Student: How can a nanobody grip a mostly helical surface where exposed hydrophobic side chains sit among polar ones?

Tutor: It has to cover the greasy patches while satisfying any polar groups it buries. Our target is a FAS1 domain-containing protein. All structures and binding effects here are computed estimates, untested by experiment.

Student: The target sequence is: MADIVDIAVGAGSFQTLVTAVQVAGLVETLKSPGPFTVFAPNDDAFAKLPPGTIQTLVQNIPQLTRILTYHVVPGKLTRDDLAQLGTVTSVEGSSIKIDCTDGFEVKNATVVAADIIADNGVIHVIDTVILMG

The starting nanobody is: QVQLVESGGGLVQAGGSLRLSCAASGYDDDNYVNGWFRQAPGKEREGVAAMNNRNGAALYADSVKGRFTISRDKGKNTVYLQMDSLKPEDTATYYCAAWEVRGGRVSDDHWGQGTQVTVSS

Predicted structure:
Amino acid sequence: MADIVDIAVGAGSFQTLVTAVQVAGLVETLKSPGPFTVFAPNDDAFAKLPPGTIQTLVQNIPQLTRILTYHVVPGKLTRDDLAQLGTVTSVEGSSIKIDCTDGFEVKNATVVAADIIADNGVIHVIDTVILMG
Amino acid sequence: QVQLVESGGGLVQAGGSLRLSCAASGYDDDNYVNGWFRQAPGKEREGVAAMNNRNGAALYADSVKGRFTISRDKGKNTVYLQMDSLKPEDTATYYCAAWEVRGGRVSDDHWGQGTQVTVSS
């Protein structure tokens, strides 16, 4: 059985994301039936963050949890589903704007691999960490 | 109630090592994240390392990655920060912190009183 966490671990390109999810205690949540749609920054996406950003993540575990849950949306939402919806609400509670007019953009991030189907949801790989307000 | 007491600070020459200890009481399960923070005079408090006690996963600030290691002795309910290859810029008061994490919910923070680390050149 390949849930969202299994796929992220097995791919090998989400080491920072997987570690952050583990530290925040979100593994059990993301292995639950959901379904979930995850906008997953790969390791290259994390490498684009300004210097000191990992230091910011370790400063406040509640803030780490908020950032991670901002990348998670309830439902099993493909690119086409997201394009039709236009805006989705994250598990964190804030809105995320979807723009598919010239590619596939999720707020400030570009999707570089879409529609990765897991048993409990969908993964869309993004090229940058999504910034909250 | 959660209480955290740091020890192991002191004066050390650059390139040296120290191990900080954080004796924890008031929790008896693995549903906590423990962290180490530091504050140098005139600077804001900054995160150094954090570890999920259940799974052992750890995050480190870029400035200490590869030099510092967070760990836990469950039997003593004690969290450690092993600090190797110390530099003068590591001089700070070091604080232990803890958060209960259950089902994606995070508690209010708990903090120790701090222990001084001074790295001479």

Numbering runs sequentially along each chain, with no antibody scheme. The binder's N55, in CDR2, packs against target Q22 and hydrogen-bonds to its backbone, while V101, in CDR3, grazes target A24, G25 and I61. Is predicted binding diminished by N55->Y + V101->F?

Tutor: Yes, greatly. No reliable pose emerges, and either mutation could be responsible.

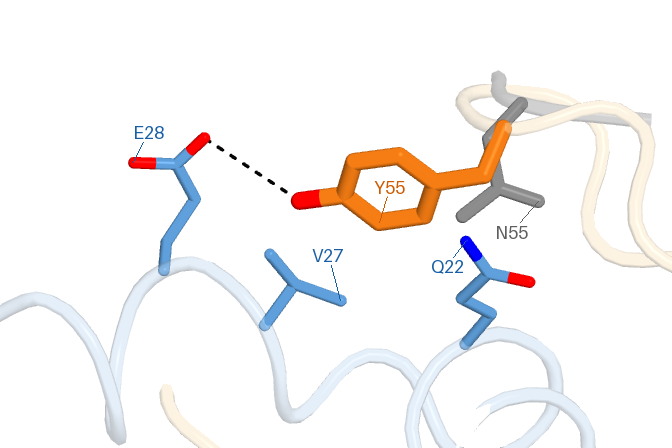
N55->Y near target Q22, V27 and E28, with the old side chain gray, the new one orange and target residues blue. In every panel, a dashed line is a polar contact in that particular model; some don't hold up in repeat predictions, and the text doesn't count them.

Student: Binder A57, in CDR2, also rests on target Q22. Does N55->Y + A57->G lose or gain predicted affinity?

Tutor: It loses heavily, and its placement is uncertain. Both mutations alter side chains touching Q22, which may matter.

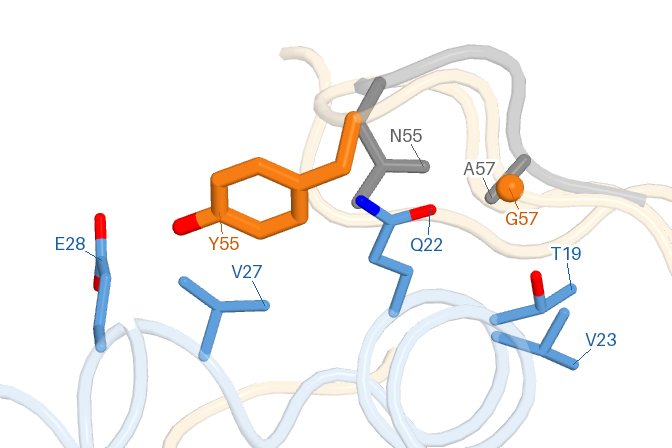
N55->Y + A57->G near target Q22, V23, V27 and E28.

Student: Binder D29, in CDR1, has no steady target contact. How would you classify D29->S + N55->Y?

Tutor: Strongly affinity-reducing in the prediction, with no settled pose. Suspicion falls on the recurring tyrosine, though it isn't isolated here.

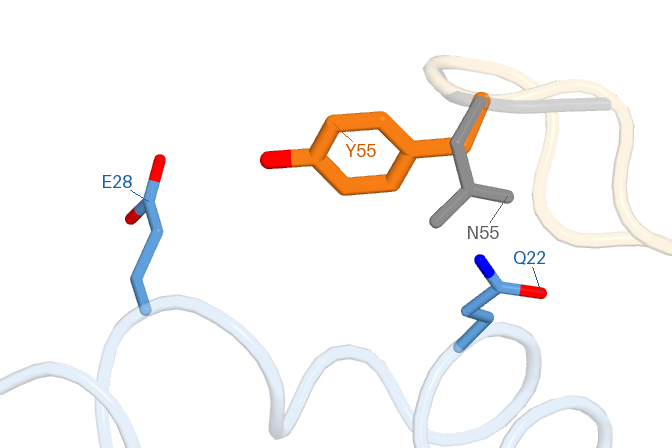
N55->Y near target Q22 and E28, overlaid on the earlier design's pose.

Student: Say we make A58->E, where the CDR2 alanine brushes target T19 and V23. Gain, loss or no real change?

Tutor: A large predicted loss, without a dependable pose. A bigger, charged group may be unwelcome beside hydrophobic V23.

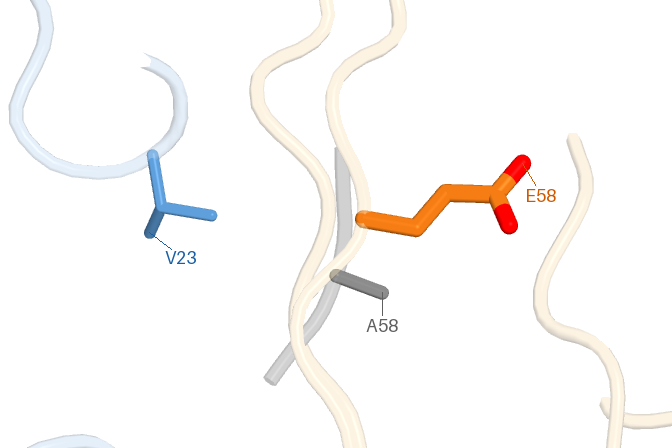
A58->E beside target V23.

Student: Which way does V101->F alone shift affinity, given the valine's light contacts?

Tutor: Sharply downward, by prediction. The complex is poorly defined, so perhaps the starting interface cannot accommodate the ring.

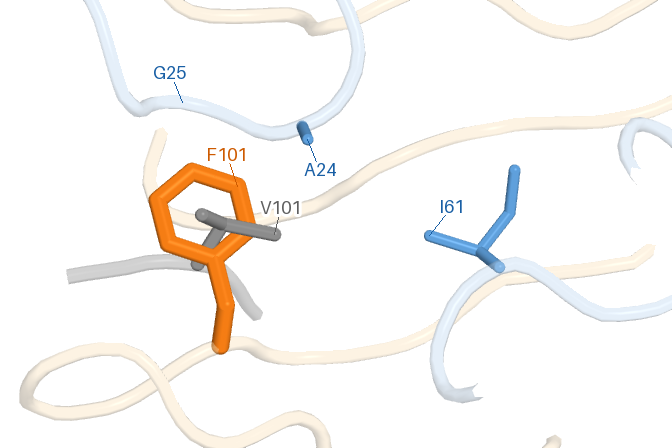
V101->F near target A24, G25 and I61.

Student: Is modeled binding diminished by N55->Y alone, replacing the asparagine that bonds to Q22?

Tutor: Yes, severely, with no convincing pose. This mutation suffices for the loss, possibly because the starting design relies on that hydrogen bond.

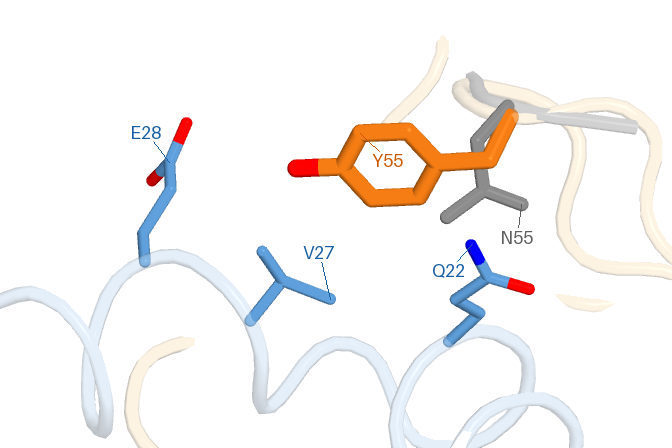
N55->Y near target Q22, V27 and E28, overlaid on the earlier design's pose.

Student: Binder D108, in CDR3, has no steady contact, and A58 only slight ones. Does A58->T + D108->E gain or lose?

Tutor: It loses much predicted affinity and has no clear placement. Both replacements of A58 are larger, hinting at limited room, but D108->E could contribute.

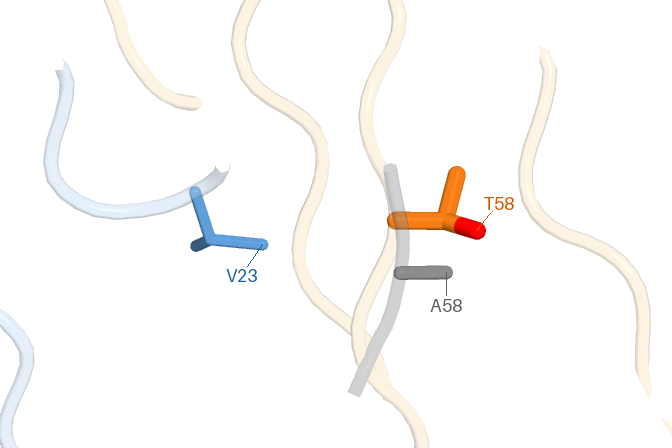
A58->T beside target V23.

Student: Binder G103, in CDR3, skims target T29. How would you classify N55->L + G103->Q?

Tutor: Strongly affinity-reducing, as computed, and the pose is unresolved. Leucine cannot make asparagine's side-chain hydrogen bond, though glutamine might also restrict the loop.

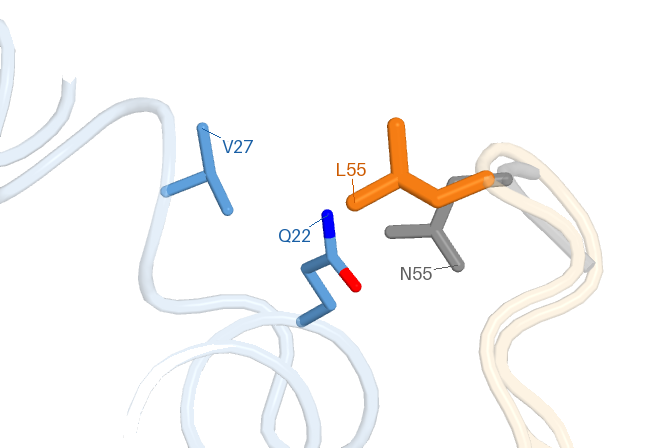
N55->L near target Q22 and V27.

Student: Say we make N34->V + N55->D. Binder N34, in CDR1, makes no lasting target contact. What happens?

Tutor: A large predicted loss, with no trustworthy pose. Aspartate keeps asparagine's shape but lacks its hydrogen-bond donor. That is a plausible cause, confounded by N34->V.

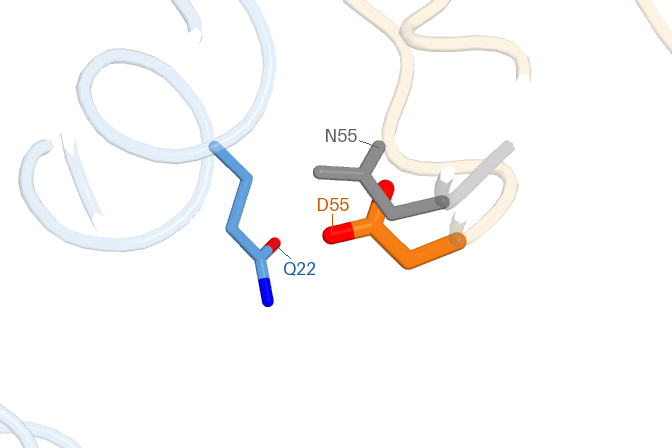
N55->D beside target Q22.

Student: Binder G104, in CDR3, lightly touches target G25, L26, T29 and T65. Which way does V101->E + G104->Y shift affinity?

Tutor: Downward in the prediction, plainly but less steeply. The pose is uncertain; charge near hydrophobic residues or bulk replacing glycine could be responsible. We still carry the starting design forward.

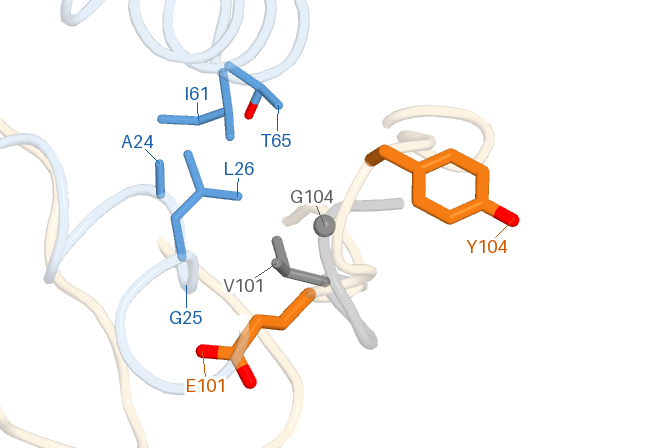
V101->E + G104->Y near target A24, G25, L26, I61 and T65, overlaid on the earlier design's pose.

Student: Binder V33, in CDR1, packs against target V23 and I61, and A57 against Q22. Is predicted binding diminished by V33->T + A57->G?

Tutor: No, it is enhanced, making this the best design so far. T33 keeps the I61 contact and hydrogen-bonds to V23's backbone, while G57 only brushes Q22 and V23. Binder N52 now packs against Q22, and V101 against A24 and G25. Framework residues F37, R45 and E46 lose some contacts with target V58, Q59 and Q55, suggesting the binder shifts. Threonine offers valine's shape plus a hydroxyl, but neither mutation can take sole credit.

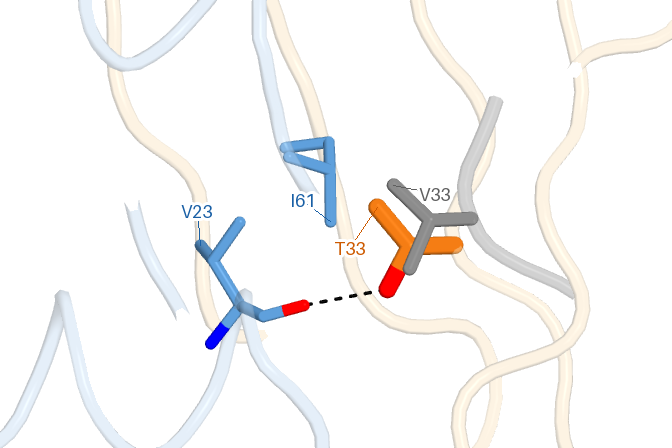
V33->T beside target V23 and I61.

Student: Building on that, does G57->Q + G104->S gain or lose? G57 lies lightly against Q22 and V23, and G104 against L26, T29 and T65.

Tutor: It loses a great deal of predicted affinity, and no firm pose remains. Either loop may need glycine's small size or backbone freedom.

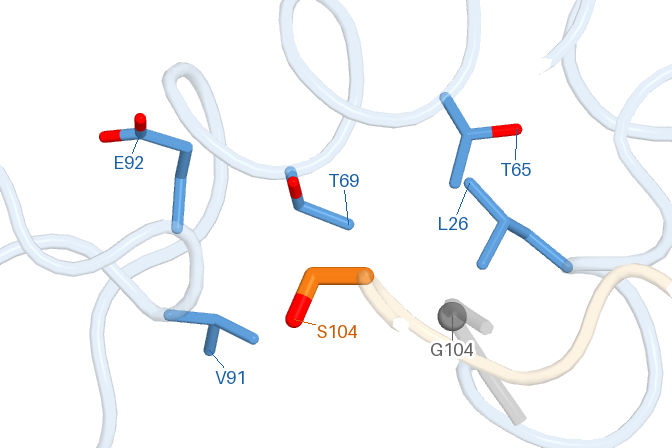
G104->S near target L26, T65, T69, V91 and E92.

Student: With V101 now packed against A24 and G25, how would you classify V101->F?

Tutor: Affinity-enhancing in the model, so we keep it. F101 covers A24 and G25 and packs against I61 too, although binder N52 stops packing against V23, and V106 against T65. Those small target residues leave a flattish surface suited to a ring. The same mutation hurt the starting design, so V33->T + A57->G apparently prepared its seat.

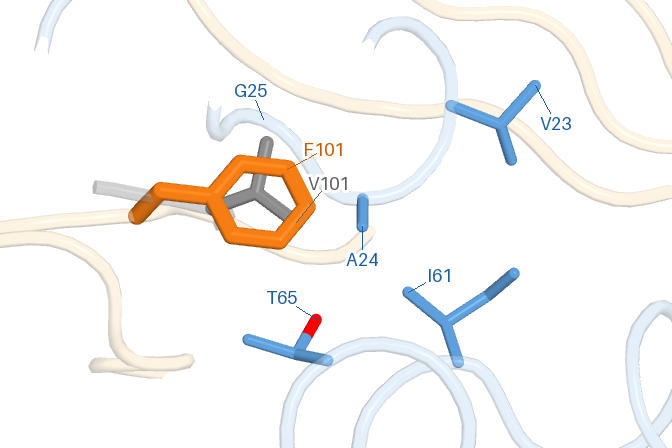
V101->F near target V23, A24, G25, I61 and T65.

Student: Say we add N55->Y + W99->Y. N55 still bonds to Q22, and W99, in CDR3, packs against target I61 and P62. Gain, loss or neither?

Tutor: A predicted gain, and both are kept. Y55 packs against Q22 and V27 and hydrogen-bonds to target E28, while Y99 retains tryptophan's contacts. G57's backbone now bonds to Q22, perhaps replacing the asparagine's bond. T33's packing moves from I61 to V23, and V106 gains I61. Tyrosine at 55 fared badly earlier, even with G57, so it seems to need the reshaped surroundings. Its share cannot be separated from that of W99->Y.

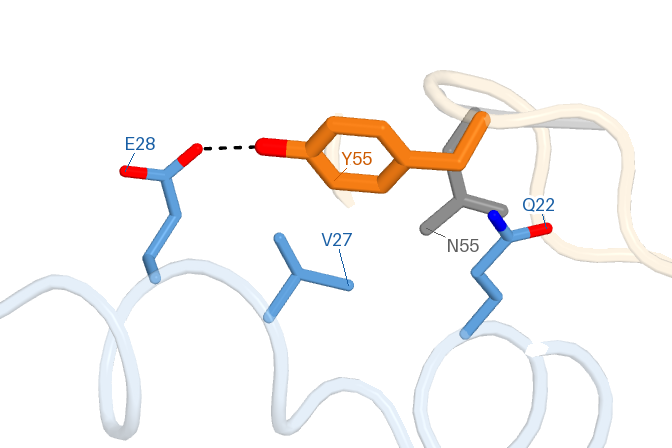
N55->Y near target Q22, V27 and E28.

Student: Binder R105, in CDR3, grazes target T65, V91 and E92, and G104 grazes L26, T29, T65 and T69. Which way does G104->S + R105->W shift affinity?

Tutor: Downward, by prediction, so both are dropped. S104 packs against T29, and W105 against L26, T29, T69 and V91, but binder V106 loses its packing on I61 and P62. The new contacts may pull the loop from a more valuable position.

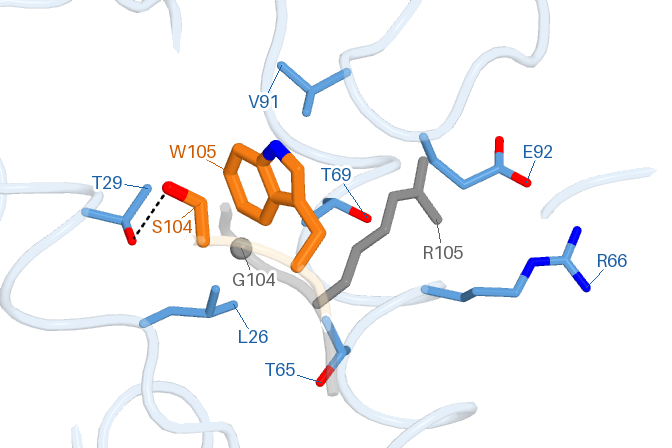
G104->S + R105->W near target L26, T29, T65, T69, V91 and E92.

Student: Binder R54, in CDR2, forms a salt bridge with target E28. Is predicted binding diminished by R54->S?

Tutor: No, it is about the same, and R54 stays. Serine makes no steady contact, so the bridge seems to add little, perhaps because water competes for both charges.

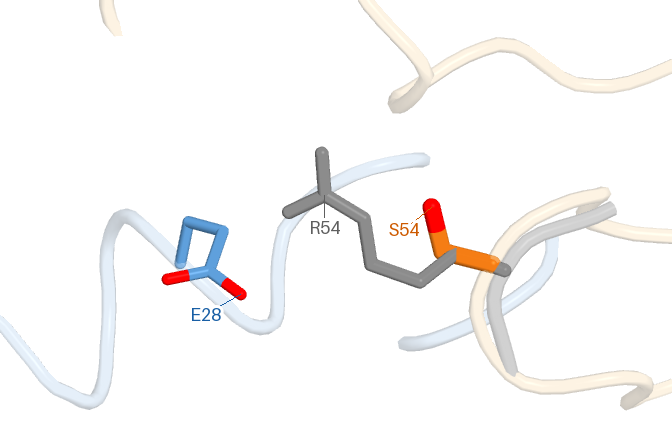
R54->S near target E28.

Student: Which design is best overall?

Tutor: The one carrying V33->T + N55->Y + A57->G + W99->Y + V101->F. It has a confidently modeled interface and far better predicted binding than the start.

Its sequence is: QVQLVESGGGLVQAGGSLRLSCAASGYDDDNYTNGWFRQAPGKEREGVAAMNNRYGGALYADSVKGRFTISRDKGKNTVYLQMDSLKPEDTATYYCAAYEFRGGRVSDDHWGQGTQVTVSS

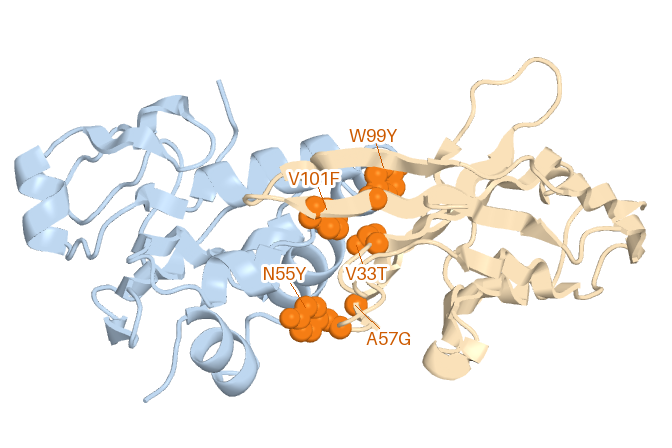
The final complex, with the target pale blue, the binder pale orange and side chains that differ from the start as orange spheres.

Student: What does this target want from a binder?

Tutor: The predictions favor hydrogen bonds to exposed target backbone, from threonine at binder 33 to V23 and asparagine at 52 to Q22, with glycine at 57 also bonding to Q22. Tyrosine at 55 suits the mixed chemistry of Q22, V27 and E28. Hydrophobic side chains cover the rest: L59 on target T19, V23 and I54, F101 on A24, G25 and I61, and Y99 and V106 on I61 and P62. The salt bridge from 54 looks optional.

They disfavor enlarging A58, G57 or G104, although most of that evidence comes from paired mutations, and adding contacts at V106's expense. The rings at 55 and 101 are favored only in a suitable setting, so avoid placing them in the unchanged starting interface.